# Mutations in a minibinder against a Cellvibrionales peroxiredoxin

Target, a thioredoxin-dependent peroxiredoxin from Cellvibrionales: MKIKTYLPLLCAVALLAACDNDPVSETAIIAEAGYSDVASATLEVGLPAPDFSLQSLNDDWVKLSQLRGNKVLMIFYRGHWCPFCVGHLQDIQIMLPELEKRGYQVLAISPDDATGMQKMAERMDRPYQFLSDADLAVTDLYGIRKDEELPHPAMILLDDQGIVQWFYIGEDYKTRPSATQLQQVLDRLDSQ

Starting design, a 63-residue minibinder: QRLRRLPPEQRRAKIRMLERKKAGFERRLARALAEGANEHIIDFYRNAVRALQSLIEAYRAQQ

Here is the predicted structure of the unmutated complex.
Amino acid sequence: MKIKTYLPLLCAVALLAACDNDPVSETAIIAEAGYSDVASATLEVGLPAPDFSLQSLNDDWVKLSQLRGNKVLMIFYRGHWCPFCVGHLQDIQIMLPELEKRGYQVLAISPDDATGMQKMAERMDRPYQFLSDADLAVTDLYGIRKDEELPHPAMILLDDQGIVQWFYIGEDYKTRPSATQLQQVLDRLDSQ
Amino acid sequence: QRLRRLPPEQRRAKIRMLERKKAGFERRLARALAEGANEHIIDFYRNAVRALQSLIEAYRAQQ
């Protein structure tokens, strides 16, 4: 007798618990050339990240090349409606003060418009710089498009000259580097 | 930063991929101009086309 008439409720509770992402493999964390299981991705460690201009939640235009002098973390996510994206940004936000201390500007990039970015911002305890890639132009430029509407999840670290230092680009939308895993990468890069 | 040298078949495949991506941004630029899009969007697409062309030329120059 296996009665789980509350499976829909358990799925809803599991969906809330699944807002916790699965951690990435150790291979992805230690990969000096970055990690991607997305074949179309075109980023390369040691090369400049391609430049772009996107509009922020506050309607300011942010051009990547104008951030030179700062290290950069870019986080590509699916949208405010995605519980795994919410959970990931809530995890990474714990690191925002440490990232700032290490000299990083942090960009949270998605296809959301201003309304969607505002909804995501309201779920955070710390401010992110949200940027709208509504046309998926940066998604296409970086080769991280999943489909007509969504990027694959990605995290990209740049040095203060805009040179790619590390990345994670994942096919599986439930798997993302944790805050702890990100710290391991940052410590490795700083020791180099 | 120095461009990594690629074996001939990988280089040709990379060039084809970059050419497709550049063509996509050329279409984005043409649409943005026709629709009177914001100057930041137009500048972004122009710079993307230029950067992609420069990268294509750099790979073509490898022997």

The site on the target comprised a loop running from Ala39 to Leu47, the adjoining Pro50 to Ser53, the strand residues Trp61 and Lys63, and a helical patch around Ala137 to Leu141. The binder met it with two helices and two loops. All structures and changes in binding came from computation, not experiment. Each variant was made from the best design so far and compared with it.

## The rim of the site

The first variant combined M17I and N38D. Binder Met17, in helix 1, had packed against target Thr42, and the loop residue Asn38 against target Trp61. Predicted binding was about unchanged, and the starting design was kept. Ile17 only grazed the target loop and Asp38 still met Trp61, while binder Asp43 lost its salt bridge to target Lys63.

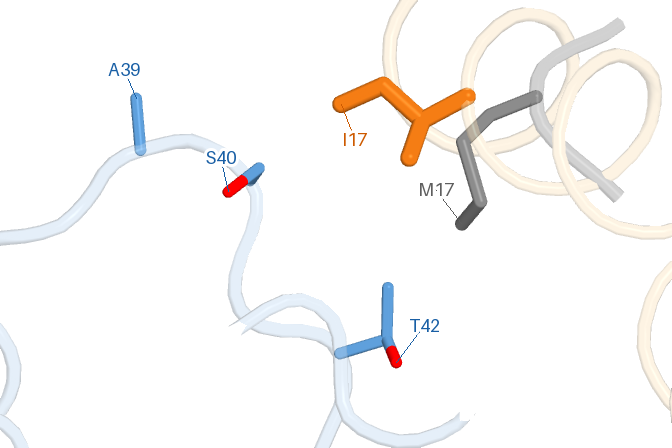
M17I beside target Ala39, Ser40 and Thr42, with the old side chain gray, the new one orange and target residues blue. These views use one predicted model apiece and draw its polar contacts as dashes; the text counts only contacts that most of the models share.

H40K and I41V altered two helix 2 residues that rested on target Trp61. This variant was predicted to bind much more weakly, with no reliable binding mode. Losing a ring and shortening a nonpolar side chain may have left the tryptophan poorly covered.

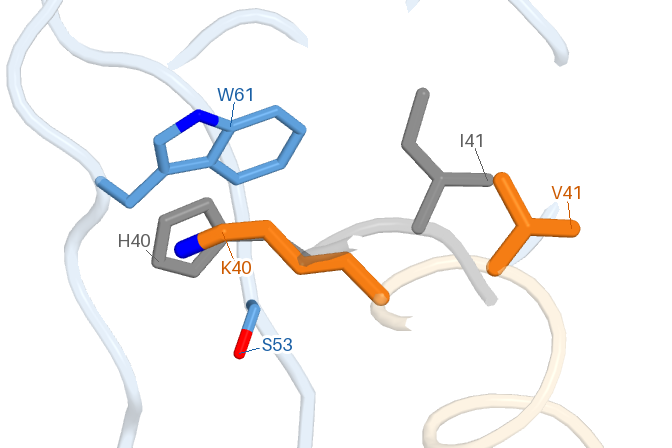
H40K and I41V near target Ser53 and Trp61.

## The helical patch and its surroundings

R2M changed a binder loop residue that brushed target Leu47, while F25I replaced a helix 1 ring lying on target Ala137 and Leu141. Much weaker binding was predicted, and the binder could not be placed with confidence. Branched isoleucine may cover this nonpolar patch less well than a flat ring.

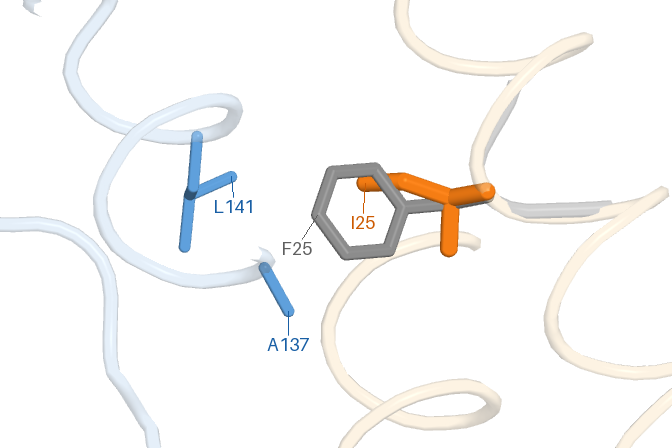
F25I, overlaid on the earlier pose, with target Ala137 and Leu141.

K21R and F25A changed two helix 1 residues that both packed against target Leu141. The pair was predicted to bind far more weakly, and its position was uncertain. Arginine preserved the charge, so the missing ring was the likelier cause, though it was not tested alone.

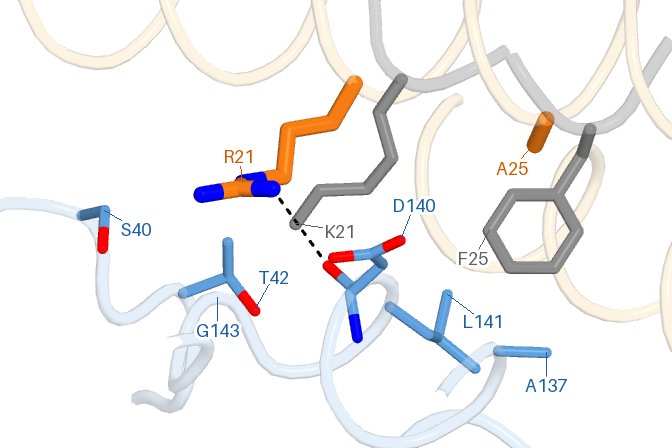
K21R and F25A near target Thr42, Ala137, Asp140 and Leu141.

In the next variant, Q1M replaced the binder's first residue, which touched target Gly46 and Ile163, and Y45H replaced a helix 2 ring on target Ala137. It was predicted to bind more weakly. Met1 lay against target Val45 and Gly46, but His45 made no lasting contact. Binder Met17 left target Thr42, and binder Arg28 lost its contacts with target Asp135 and Ala137. The smaller ring may have supported this region less well.

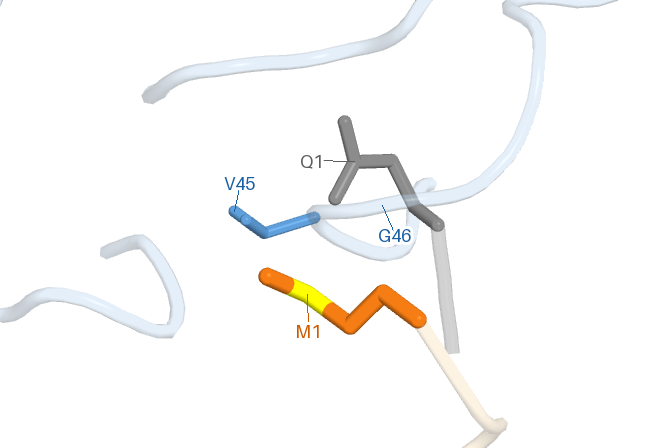
Q1M beside target Val45 and Gly46, with the old binder overlaid on the new pose.

## Helix 2

D43E lengthened the binder residue paired with target Lys63. It came with F44A, which removed a ring nestled among target Phe52, Ser53, Ala137, Val138 and Leu141. The prediction was for much weaker binding, without a dependable pose. Glutamate kept the negative charge, whereas alanine probably left this largely hydrophobic pocket empty.

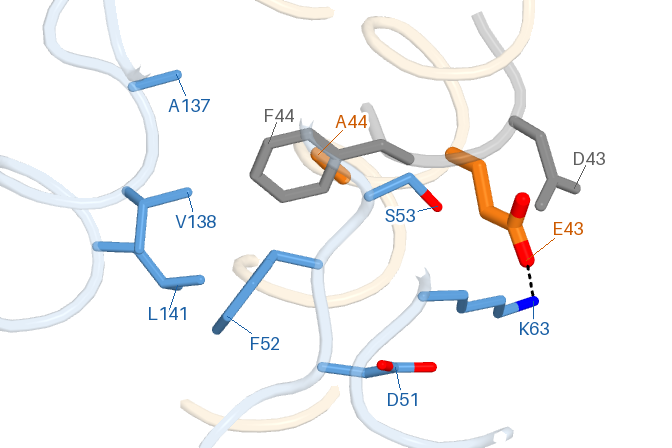
D43E and F44A with target Phe52, Ser53, Lys63, Ala137, Val138 and Leu141.

E39P and S54N changed two helix 2 residues that had no steady contact with the target. This variant was predicted to bind more tightly and became the best design so far, so both mutations were carried forward. Neither new residue held a target contact, leaving the gain unexplained at the interface. Proline at the start of the helix may have steadied the binder's shape.

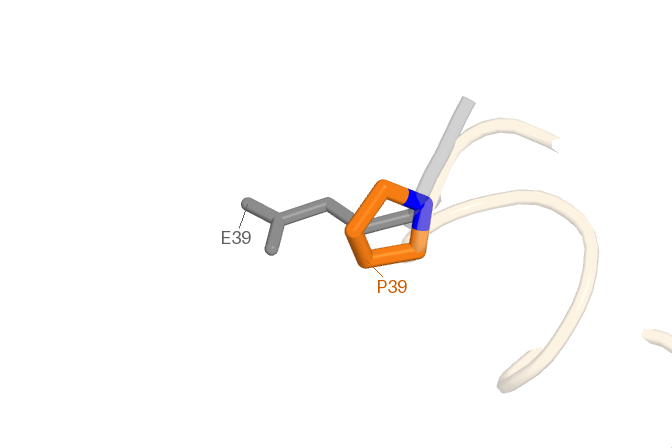
E39P, with no target residue near enough to be drawn.

## The N-terminus and the Asp140 and Leu141 surface

Q1D was paired with R28A. Binder Gln1 now lay against target Pro48. Binder Arg28, in helix 1, formed a salt bridge with target Asp140, hydrogen-bonded to the Asp135 backbone and packed on Ala137, despite the like charge of nearby Arg145. The variant was predicted to bind far more weakly, and no trustworthy complex emerged. Alanine could supply neither polar interaction, and both mutations made the binder more negative toward an acidic site, which may have contributed.

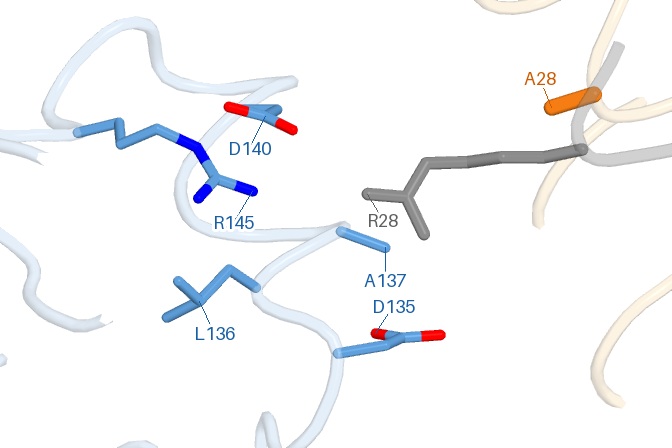
R28A with target Asp135, Ala137, Asp140 and Arg145.

F25L and A48L placed leucines on both binder helices. Phe25 had covered target Ala137, Asp140 and Leu141, and Ala48 had touched target Leu141. Predicted binding was much weaker and the pose unresolved. Leucine may have been too little to replace the ring and too bulky to replace the alanine.

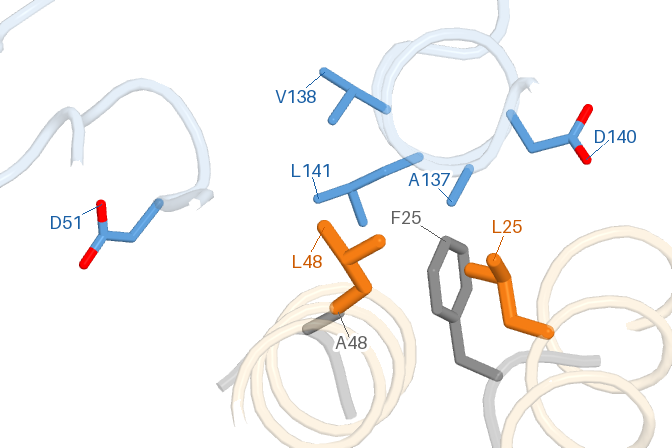
F25L and A48L near target Ala137, Val138, Asp140 and Leu141.

Q1L and M17Q replaced the binder residues resting on target Pro48 and Thr42, respectively. Together they were predicted to bind much more weakly. Leu1 packed against target Leu47 and Pro48, while Gln17 only skimmed Ser40 and Thr42. Binder Lys21 shifted its hydrogen bonding from target Asp140 to Thr42 and Leu141, and binder Ala48 came off Leu141. These shifts did not clearly account for so large a loss.

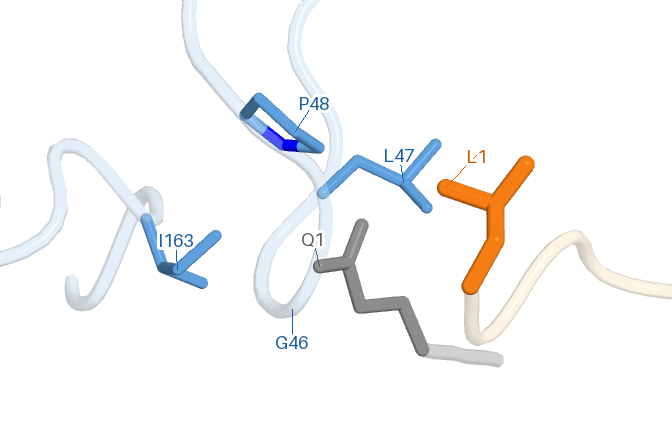
Q1L beside target Gly46, Leu47, Pro48 and Ile163.

L3M changed a binder loop residue that lightly touched target Glu44 and Leu47. Alongside it, K21E reversed the charge of a residue that packed on target Thr42 and hydrogen-bonded to the Asp140 backbone. Far weaker binding was predicted. Met3 packed against Leu47, but Glu21 sat close to the negative Asp140, suggesting repulsion. Binder Met17 also lost target Thr42, and binder Phe44 lost target Ser53.

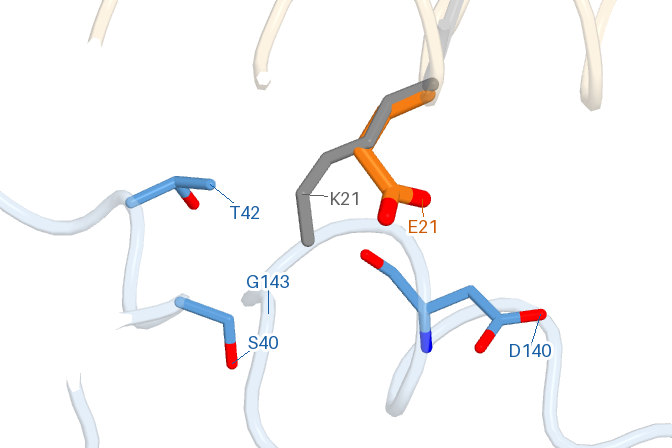
K21E with target Ser40, Thr42, Asp140 and Gly143.

## The outer edges and the Leu141 contact

R2A and N38Q altered both binder loops, where Arg2 had brushed target Val45 to Leu47 and Asn38 had rested on target Trp61. The variant was predicted to bind much more weakly. Ala2 scarcely reached Val45, and Gln38 had no stable contact. Although binder Lys21 gained a salt bridge to target Asp140, binder Phe25 and Arg28 lost their respective contacts with target Ala137 and Asp135. Changes at the edges may thus have shifted the whole binder.

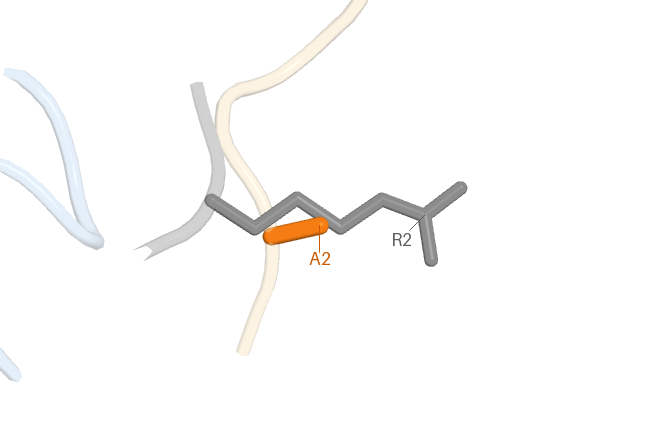
R2A, with the old binder overlaid on the new pose and no target residue near enough to be drawn.

L52H and L55R made two helix 2 leucines polar. Leu52 had packed against target Leu141, and Leu55 had grazed target Thr42 and Leu47. Predicted binding weakened sharply. Arg55 hydrogen-bonded to the Thr42 backbone and packed on Leu47, but His52 hardly met Leu141, and binder residues 21, 25 and 28 each lost a contact. The added hydrogen bond apparently did not offset the poorer packing.

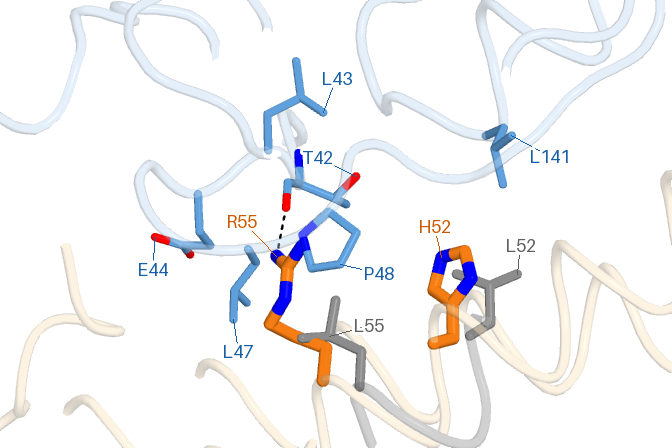
L52H and L55R near target Thr42, Leu47 and Leu141.

H40T shrank a binder residue on target Trp61, and A48Y enlarged one on target Leu141. This combination was predicted to bind far more weakly, with its placement in doubt. Tyrosine may have crowded a space suited to alanine, while threonine offered the tryptophan no ring to lean on.

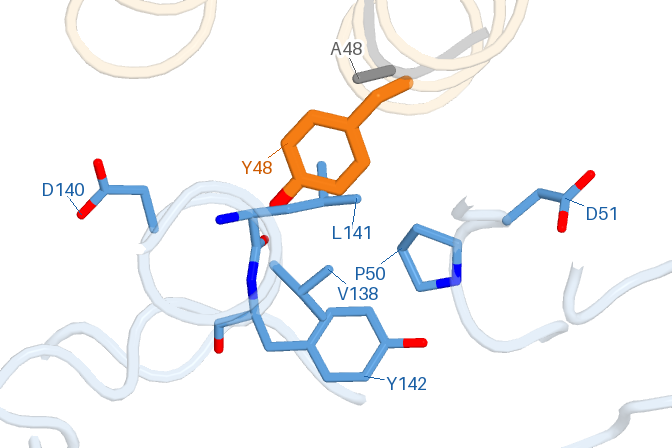
A48Y, overlaid on the earlier pose, near target Pro50, Val138, Leu141 and Tyr142.

## Between Thr42 and Asp140

K21W replaced the binder lysine spanning target Thr42 and Asp140, and L52E replaced the leucine on target Leu141. Much weaker binding was predicted, with no convincing arrangement of the two proteins. The bulky indole may not have fitted, and a charge against Leu141 was probably costly.

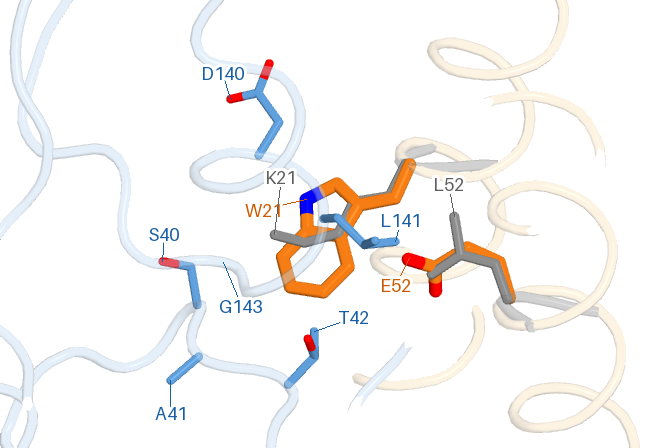
K21W and L52E, overlaid on the earlier pose, with target Thr42, Asp140 and Leu141.

K21Y changed the same lysine, and F44W enlarged the binder ring in the pocket beside target Phe52. The variant was predicted to bind far more weakly. Tyr21 packed on target Thr42 and Gly143 and hydrogen-bonded to the Ser40 backbone. Trp44 added a hydrogen bond to the target Ser53 backbone but no longer met Leu141, nor did binder Ala48, and binder Met17 left Thr42. The larger rings may have pushed neighboring contacts apart.

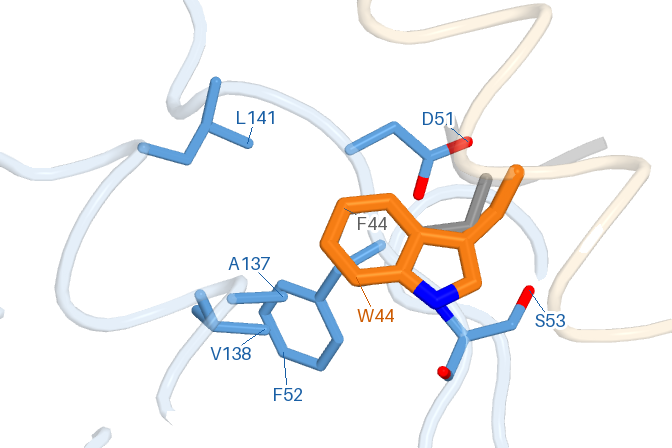
F44W among target Phe52, Ser53, Ala137, Val138 and Leu141.

K14M and K21Q removed two positive charges from helix 1. Lys14 had only brushed target Ala39, Ala41 and Glu44, while Lys21 had contacted Thr42 and Asp140. The variant was predicted to bind about as tightly as the best design so far and was not adopted. Met14 grazed Thr42, and Gln21 kept the hydrogen bond to the Asp140 backbone, suggesting that neither charge was essential.

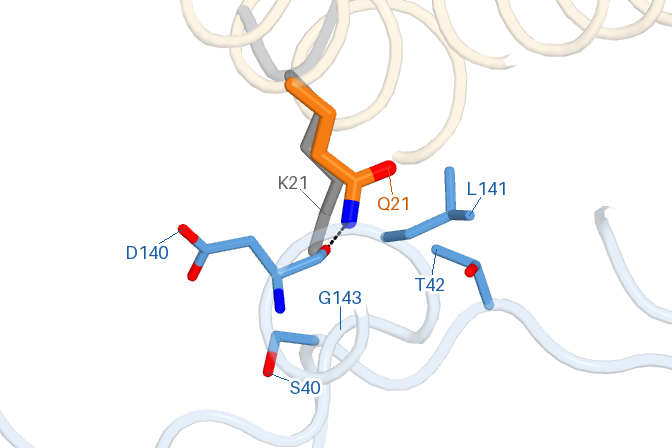
K21Q near target Ser40, Thr42, Asp140 and Leu141.

M17Q and K21L changed the two helix 1 residues that packed on target Thr42, including the lysine bonded to the Asp140 backbone. This variant was predicted to bind much more tightly, and both mutations were kept. Gln17 packed on target Ser40 and hydrogen-bonded to its backbone, while Leu21 lay against Asp140. Binder Leu3, Arg4 and Lys14 gained packing on target Leu47, a salt bridge to Glu44 and a hydrogen bond to the Ala41 backbone, respectively. Compact leucine may have let the helix settle against the loop. Since M17Q had fared poorly with Q1L, its effect appeared to depend on context, and neither mutation could be credited alone.

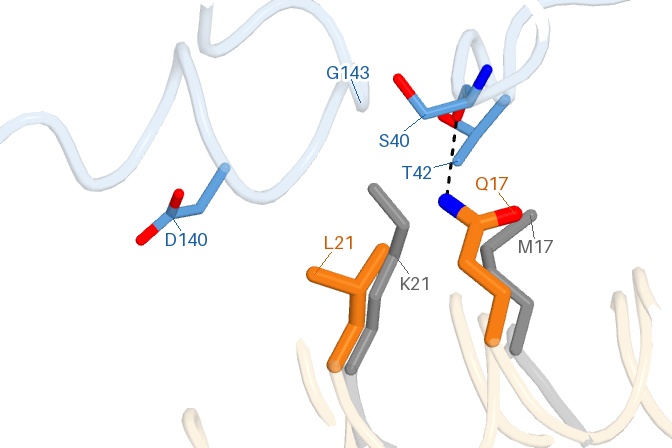
M17Q and K21L with target Ser40, Thr42, Asp140 and Gly143.

## What the predictions favored at this site

The best design overall carried M17Q, K21L, E39P and S54N. It had a confidently modelled interface and was predicted to bind much more tightly than the starting design.

Final design: QRLRRLPPEQRRAKIRQLERLKAGFERRLARALAEGANPHIIDFYRNAVRALQNLIEAYRAQQ

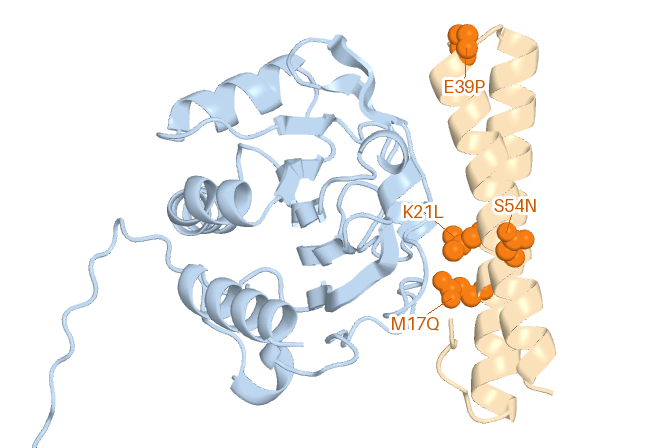
The final complex, with the target pale blue, the binder pale orange and side chains that differ from the start as orange spheres.

Because mutations came in pairs, preferences at single positions remained inferences. The predictions favored a hydrophobic center, with binder Phe44 in the pocket beside target Phe52, binder Phe25 over target Ala137 and Leu141, and a small Ala48 and nonpolar Leu52 against Leu141. Around it, they favored keeping binder Arg28 paired with target Asp140, binder Asp43 with target Lys63, and binder His40 and Ile41 on target Trp61. Along the target's Ser40 to Glu44 loop, the preferred combination was a hydrogen-bonding glutamine at binder position 17 with a medium-sized, uncharged leucine at 21.

The predictions argued against replacing either phenylalanine, enlarging position 48, making position 52 polar, or placing an acidic or aromatic side chain at 21. Extra hydrogen bonds did not rescue variants that lost packing around target Leu141.